Nanobody variants against Kluyveromyces lactis SWR1-complex protein 7

The starting design was a 123-residue nanobody (VHH), modelled against a mostly helical face of SWR1-complex protein 7 from Kluyveromyces lactis. All structures were computed, and each outcome reflects a model's assessment of the interface, with nothing measured. Residues are numbered sequentially along each chain, not by an antibody scheme.

Target sequence: MSTQNDSIALLLLQITLYHQQELAHADSSLSLDELLVEPIVDNTVVEKFTSHSMVQIYAPELAPLNIRSIKGLISDLFTNTNIQEPKNLITLANHYYSERLNYLQEEKIPELIQQMKDEYRKLAE

Starting design: DVQLVESGGGLVQPGGSLRLSCAASGFIDSIDVRGWFRQAPGKEREFIGGIDDDGSQTYYAVSVKGRFTISRDNSKNTLYLQMNSLRPEDTAVYYCAALVYDPSSPFSFKEYWGQGTLVTVSS

Structure prediction before any mutation:
């Protein structure tokens, strides 16, 4: 999975999580604990995701996705993300956040350091 | 797998119109998004617009909004790009692309590309 996909997956999970919090706050018959495991995905989630600047700038090809596709992506994140904790919106979001941090530490920062060393060597030639 | 073939490129005068076609074959029912990219000489490839699998959602880049229209036929086999009010800066190779969900990892897509069709806008 590319690091851009991890960041966009994290965004979708965060938008979805925040929406469940709003729904549970507005309607006392809704249990946040249940929504975290089986979220309500409606047009508010879709609109916030597809119009978000991260999508528009970094993954604009995802902007045309409809509610059926967004529901499918969230379901896929629940079914196919491998984590040891019980799966809910919070544990899934924490997983993708940690994956992004690990990429920065293990791959991107060392790559940038090597790139700067190479540029310095060219200047000294 | 999905195969994409563009056609309809050519030379057109500023202010003119042109319609590109993209014929899809293979596993076309698995496509989540189809759209158009373009690459002008010396520039990075730009996503210019797309539609979802049932045509209910569309997106257009600001640079083409109001001038370009994406549509498809009833069979979902062919995607169209209608380009109106063409400008010299629209000169580019235009690529049809399809995104297909990749079940090998979460939130992953395979990208399928046509070979491109050249559009030149010049007096």
């Amino acid at each position: 999975m590319s690091t851009q996909n991890d960041s966009i997956a994290l965004l979708l999970l965060q938008i979805t999580l925040y929406h469940q919090q709003e729904l549970a706050h507005a309607d006392s018959s809704l249990s946040l604990d249940e929504l975290l495991v089986e979220p309500i995905v409606d047009n508010t989630v879709v609109e916030k995701f597809t119009s978000h600047s991260m999508v528009q700038i970094y993954a604009p090809e995802l902007a045309p996705l409809n509610i059926r596709s967004i529901k499918g992506l969230i379901s896929d994140l629940f079914t196919n993300t491998n984590i040891q904790e019980p799966k809910n919106l919070i544990t899934l979001a924490n997983h993708y956040y940690s994956e992004r941090l690990n990429y920065l530490q293990e791959e991107k920062i060392p790559e940038l350091i090597q790139q700067m060393k190479d540029e310095y060597r060219k200047l000294a030639e | 797998d999905v195969q994409l073939v563009e056609s309809g490129g050519g030379l057109v005068q500023p202010g003119g119109s042109l319609r590109l076609s993209c014929a899809a074959s293979g596993f076309i029912d698995s496509i989540d998004v189809r759209g158009w990219f373009r690459q002008a000489p010396g520039k990075e490839r730009e996503f210019i617009g797309g539609i979802d699998d049932d045509g209910s959602q569309t997106y257009y880049a600001v640079s083409v909004k109001g001038r370009f229209t994406i549509s498809r036929d009833n069979s979902k086999n062919t995607l169209y790009l209608q380009m109106n009010s063409l400008r010299p800066e629209d000169t580019a190779v235009y690529y049809c692309a399809a995104l297909v969900y990749d079940p090998s990892s979460p939130f992953s897509f395979k990208e399928y590309w046509g070979q491109g069709t050249l559009v030149t806008v010049s007096s």

The binder's CDR3 lay across the target's helices, with F107 among target I8, A9, L12, L73 and L77, and F109 against target L62 and L73. CDR2 and V33 of CDR1 covered the target's P64–N66 loop, while framework F47 rested on target P60 and E61. Each step changed binder residues in the working design, the best variant up to then, and was compared with it.

1. V33M/G50M/S105W came out far behind in the prediction and was dropped. V33 had rested on target P64 and L65, G50 of CDR2 had grazed target P64, and S105 of CDR3 had brushed target M1 and D76. The variant could not be placed reliably. All three changes added bulk, so crowding was plausible, but none could be blamed individually.

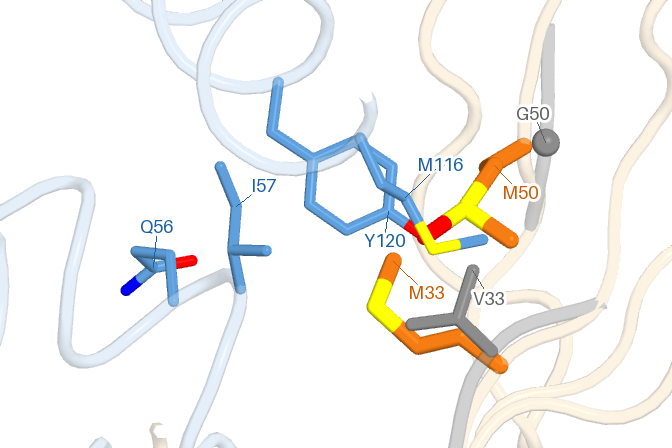
V33M and G50M with the old binder laid onto the new pose, old side chains in gray, new ones in orange, and target Q56, I57, M116 and Y120 in blue. The close-ups each come from a single predicted structure, whose polar contacts are dashed; only those that persist from model to model count as bonds in the text.

2. Q57R/Y101I ranked far lower than the starting design. Q57 of CDR2 had lain against target P64 and N66, while Y101 of CDR3 had covered target L73 and hydrogen-bonded to target D76. Isoleucine cannot make that bond, but with the binder's position uncertain, this step alone did not identify the cause.

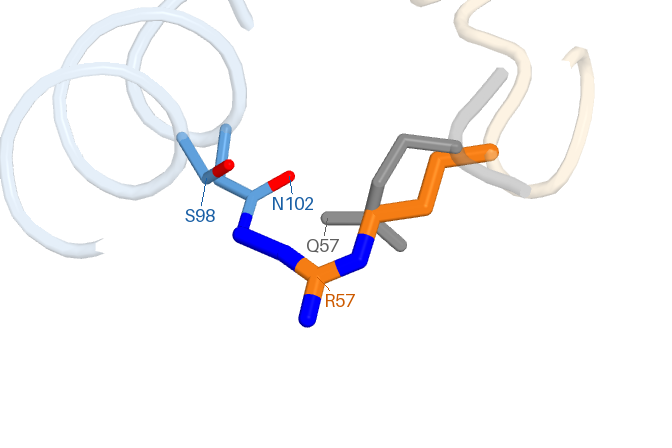
Q57R with target S98 and N102, the old binder overlaid on the new pose.

3. V33N alone was computed to be strongly unfavorable, and no dependable binding mode remained. Asparagine is close to valine in size but polar, which suggested that target P64 and L65 needed a nonpolar partner at this CDR1 position.

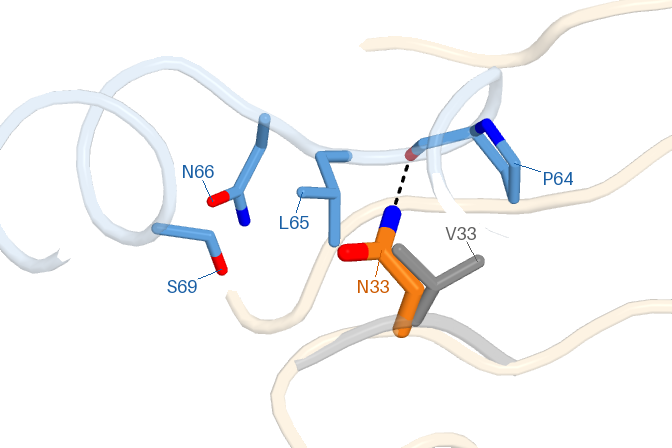
V33N with target P64, L65, N66 and S69, the old binder overlaid on the new pose.

4. V33A/Y101L fell far behind in the prediction. Alanine offered less surface than valine to target P64 and L65, and leucine lacked the hydroxyl that tyrosine could present to target D76. Either loss might explain why the model found no convincing placement.

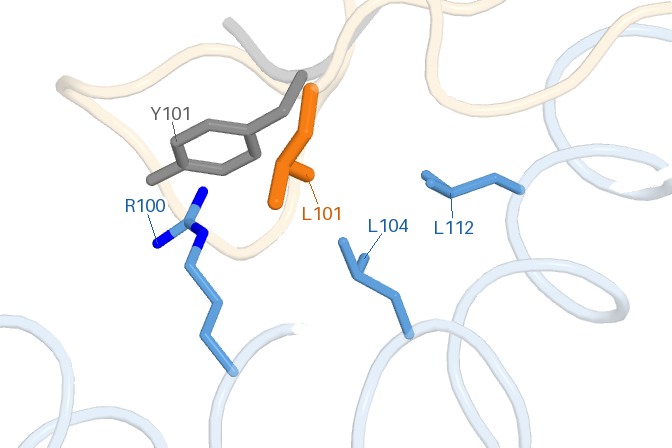
Y101L with target R100, L104 and L112, the old binder overlaid on the new pose.

5. F107I/F109H ranked far lower, leaving the starting design in place. These CDR3 phenylalanines had covered a hydrophobic patch around target L73, and without them the complex became uncertain. A smaller, branched isoleucine and a more polar histidine probably covered that patch poorly, though their effects were not separated.

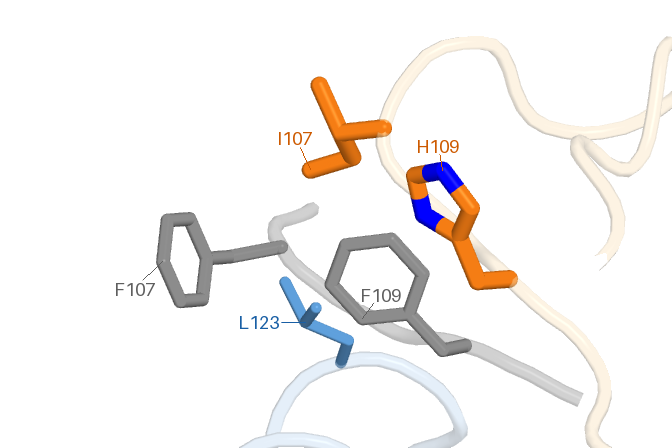
F107I and F109H with target L123, the old binder overlaid on the new pose.

6. Q57R alone came out ahead in the prediction and entered the working design. Glutamine had simply leaned on target P64 and N66. The longer, charged arginine reached from CDR2 to form a salt bridge with target E47 and hydrogen bonds with target T50 and the backbone of target A63, P64 and L65. These bonds likely explained the gain, and the result pointed to Y101I as the damaging change in step 2.

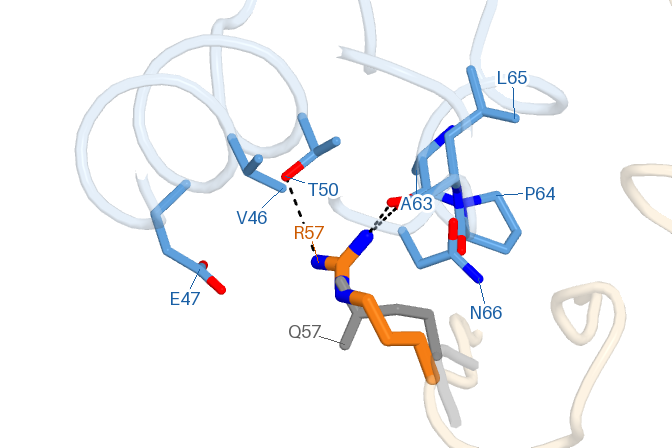
Q57R with target V46, E47, T50 and A63 through N66.

7. D53L/F107W was computed to be highly unfavorable and was discarded. D53 of CDR2 had made a hydrogen bond to target N66 and a salt bridge to target R68, neither of which leucine can form. Tryptophan may also have been too large for the hydrophobic site that held binder F107. No trustworthy structure was available to distinguish these explanations.

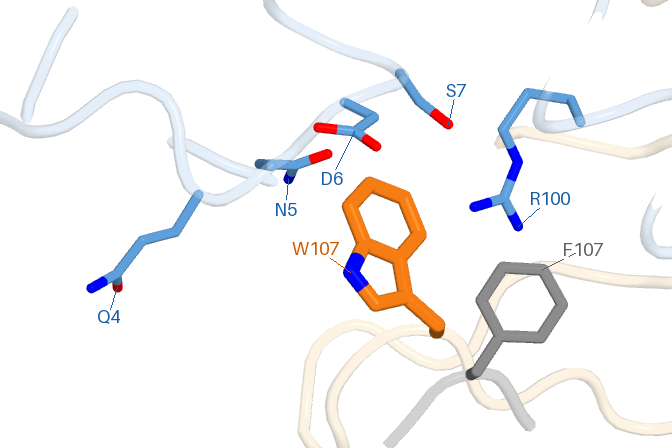
F107W with target Q4, N5, D6, S7 and R100, the old binder overlaid on the new pose.

8. P106G/E111K ranked slightly higher, and both CDR3 changes were kept. E111 had sat close to the like charge of target E61, whereas lysine lay against that glutamate and formed a salt bridge. Glycine gave up the proline's contact with target N80, and binder F107 lost a backbone hydrogen bond to target D76. The charge reversal was a plausible source of the small gain, but it was not tested alone.

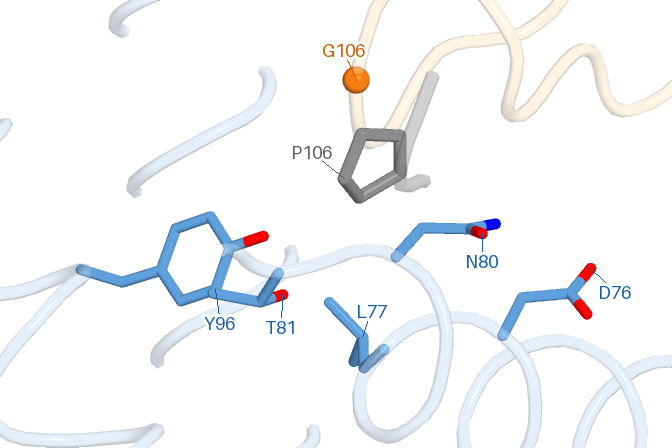
P106G with target D76, L77, N80, T81 and Y96.

9. D52N/P103R came out behind in the prediction, so the pair was set aside. In CDR2, N52 traded the aspartate's hydrogen bond to target N66 for one to the backbone of target P64, and binder D54 took up a bond to target N66. In CDR3, R103 formed a salt bridge with target D76, which proline had only rested against. Binder F107 lost its backbone hydrogen bond to target N5, but the contacts did not clearly explain the decline.

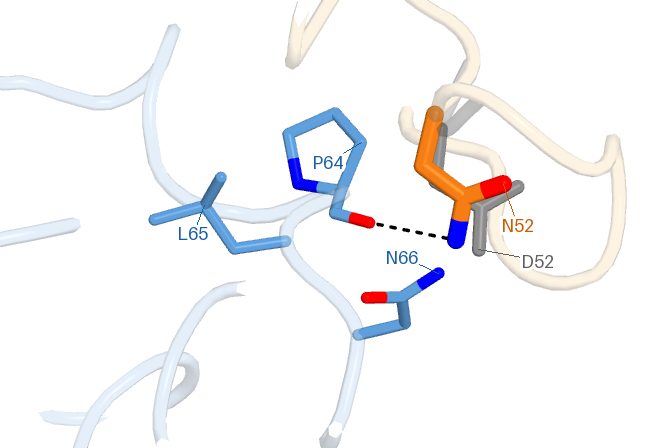
D52N with target P64, L65 and N66.

10. D52N/L99W/Y101R was computed to be favorable, and all three changes were carried forward. N52 again bonded to the backbone of target P64. In CDR3, W99 kept the leucine's contact with target E61 and added a hydrogen bond to its backbone. R101 stayed against target L73, bonded to the backbone of target G72 and formed a salt bridge with target D76, despite lying near the positive target R68. Elsewhere, binder D32 paired with target R68 and binder G106 made a backbone bond to target L77, while binder R57 and F107 each lost a hydrogen bond. The gain could not be assigned to one change.

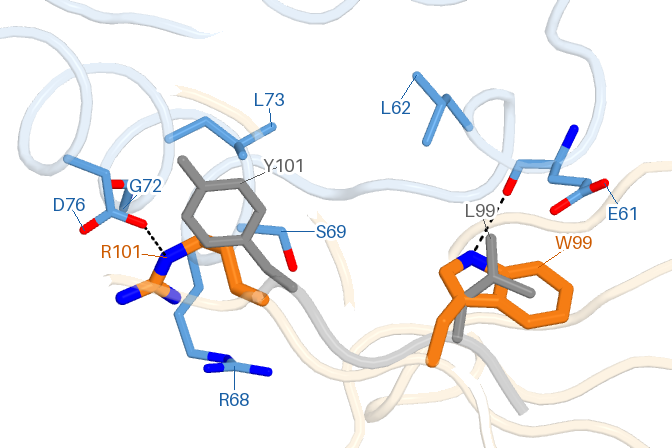
Y101R and L99W with target E61, L62, R68, S69, G72, L73 and D76.

11. D53V ranked about level with the working design and was not adopted. Valine only skimmed target N66 and R68, giving up the aspartate's hydrogen bond and salt bridge. Those CDR2 bonds were apparently dispensable here, or were offset by new ones from binder W99 to target E61 and from the binder's S105 backbone to target N80.

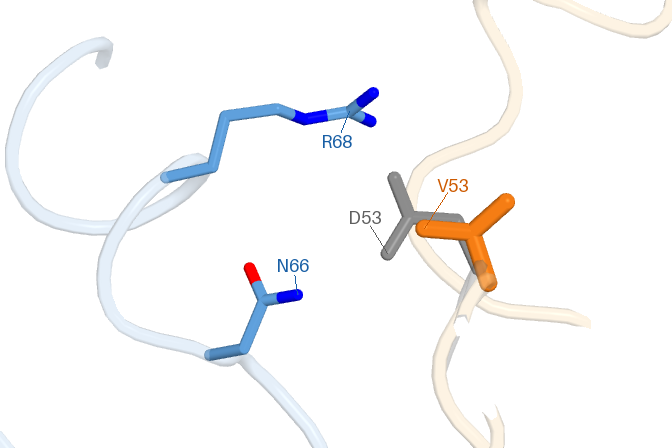
D53V with target N66 and R68.

12. With N52L/S105Y, the binder came out far behind in the prediction and had no reliable position on the target. Leucine could not reproduce the hydrogen bond from N52 to the backbone of target P64. Tyrosine introduced a large ring where serine had lightly touched target D76 and N80. Step 1 had also put an aromatic residue at 105, but neither step isolated it.

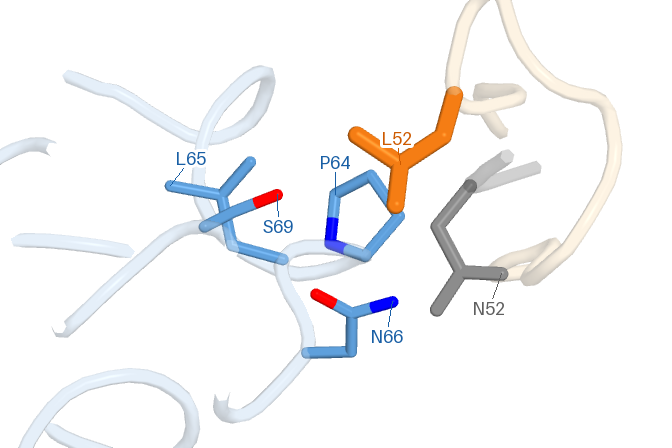
N52L with target P64, L65, N66 and S69.

13. R57V/F109Y ranked lower and was rejected. Valine made no lasting contact with the target, losing the arginine's bonds to target E47, T50 and L65, and binder N52 and Y59 no longer pressed on target P64. Y109 met target L62, L65 and L73 just as phenylalanine had, which made the loss of arginine the likelier cause.

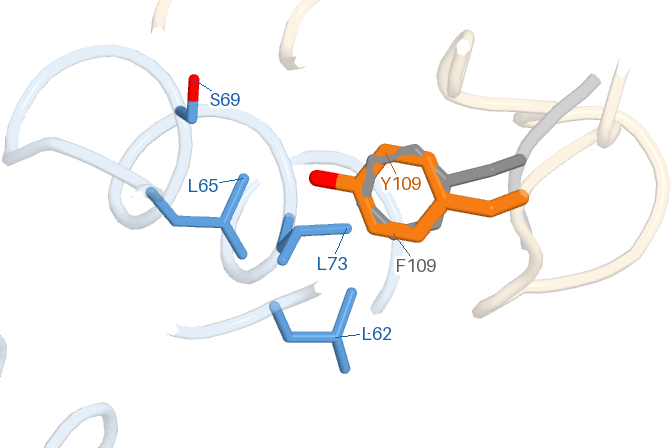
F109Y with target L62, L65, S69 and L73.

14. W99F/F109L was computed to be roughly neutral, and the working design stood. F99 still lay against target E61, without the tryptophan's hydrogen bond to its backbone. L109 retained target L62 but no longer reached target L65 or L73. Both CDR3 positions seemed to tolerate a smaller hydrophobic side chain, perhaps helped by a restored bond from binder R57 to the backbone of target A63.

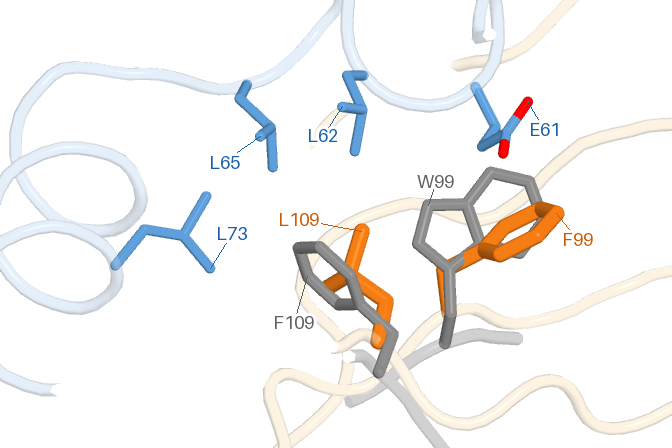
F109L and W99F with target E61, L62, L65 and L73.

15. F107Y/F109Y came out about even in the prediction and was not kept. Y107 held on to target I8, A9, L73 and L77, exchanging target L62 for N5, while Y109 stayed on target L62 and L73. Tyrosine preserves the six-membered ring, which may be why this pair was tolerated when the pair in step 5 was not.

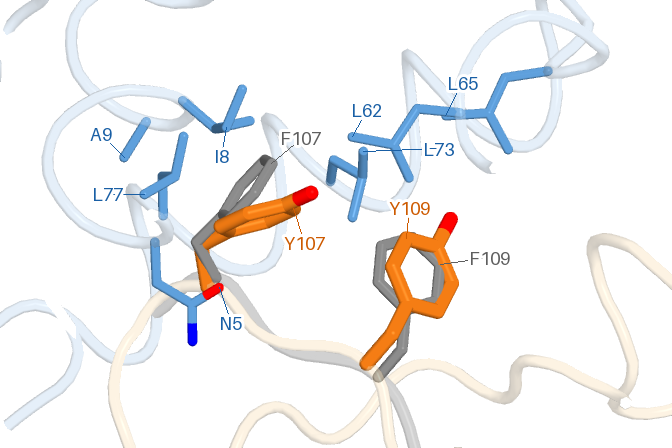
F107Y and F109Y with target N5, I8, A9, L62, L65, L73 and L77.

16. V33I/D54A left the ranking essentially unchanged, and neither change was retained. Isoleucine kept the valine's contacts with target P64 and L65 and added target L62, consistent with a preference for a branched, nonpolar residue. In CDR2, A54 could not hydrogen-bond to target N66 as aspartate had, and binder D53 lost its bond there too. The gains and losses may have been minor or may have cancelled.

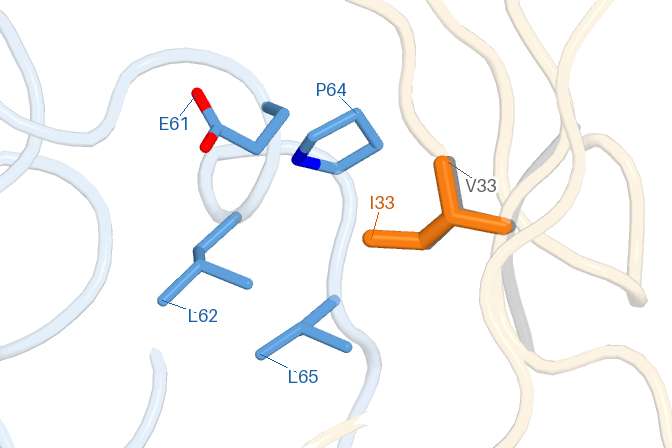
V33I with target E61, L62, P64 and L65.

17. P103R/S105R ranked higher, and both CDR3 changes joined the working design. R103 kept the backbone hydrogen bond to target N80 and added a salt bridge to target D76, while R105, like serine, made only glancing contact. Binder K111 lost its salt bridge to target E61. More positive charge near target D76 was a plausible benefit. However, P103R had also been in the unfavorable pair of step 9, so the gain may have depended on R105 or on the changes made in between.

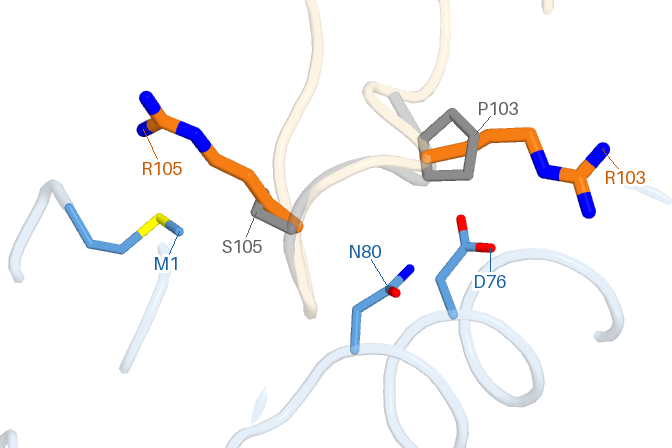
P103R and S105R with target M1, D76 and N80.

18. D53E was computed to make little difference and was not taken up. The longer glutamate preserved the hydrogen bond to target N66 and the salt bridge to target R68, and also lay against that arginine. Together with step 11, this suggested that position 53 was permissive in these later designs.

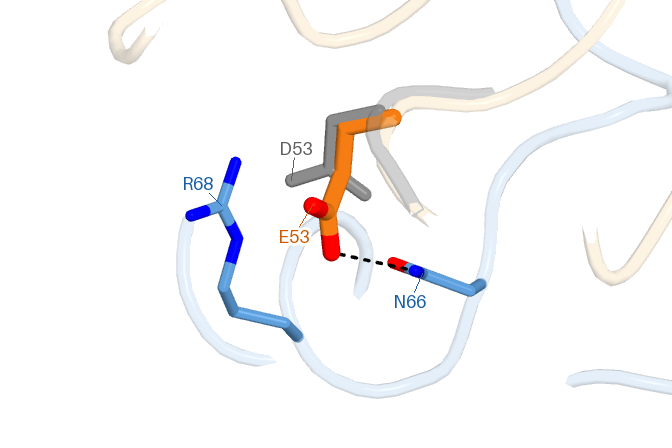
D53E with target N66 and R68.

The best design overall came from step 17 and carried D52N/Q57R/L99W/Y101R/P103R/S105R/P106G/E111K. It ranked far higher than the starting design, and its interface was predicted with confidence.

Final design: DVQLVESGGGLVQPGGSLRLSCAASGFIDSIDVRGWFRQAPGKEREFIGGINDDGSRTYYAVSVKGRFTISRDNSKNTLYLQMNSLRPEDTAVYYCAAWVRDRSRGFSFKKYWGQGTLVTVSS

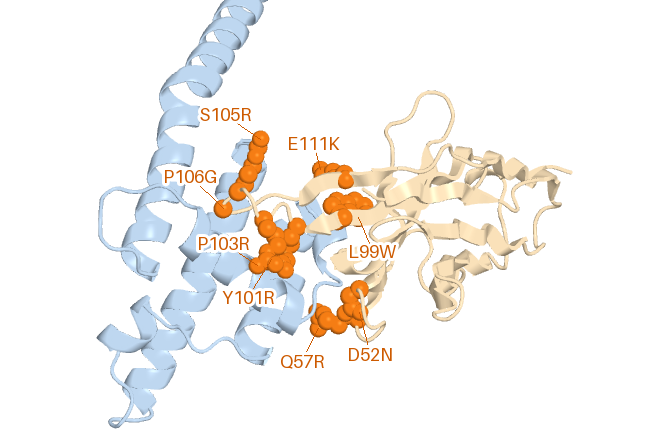
The whole final complex, with the target in pale blue, the binder in pale orange and the side chains that differ from the start as orange spheres.

The predictions favored a binder with hydrophobic contacts on the target's helices and loop, flanked by positive charges. Binder positions 107 and 109 covered the patch around target L73, with phenylalanine or tyrosine accepted at both and leucine also accepted at 109. Position 33 suited valine or isoleucine against target P64 and L65. The clearest single preference was arginine at 57, which reached target E47, T50 and the loop backbone. Arginines at 101 and 103 facing target D76, asparagine at 52 beside target P64, and an aromatic residue at 99 over target E61 were supported only in combination with other changes. Positions 53 and 54 appeared more forgiving.

The predictions argued most directly against polar asparagine at 33 and, by inference, against isoleucine at 101 and valine at 57. They also disfavored combinations containing methionine or alanine at 33, methionine at 50, leucine at 52, 53 or 101, a large aromatic at 105, isoleucine or tryptophan at 107, or histidine at 109, although none of these was tested alone.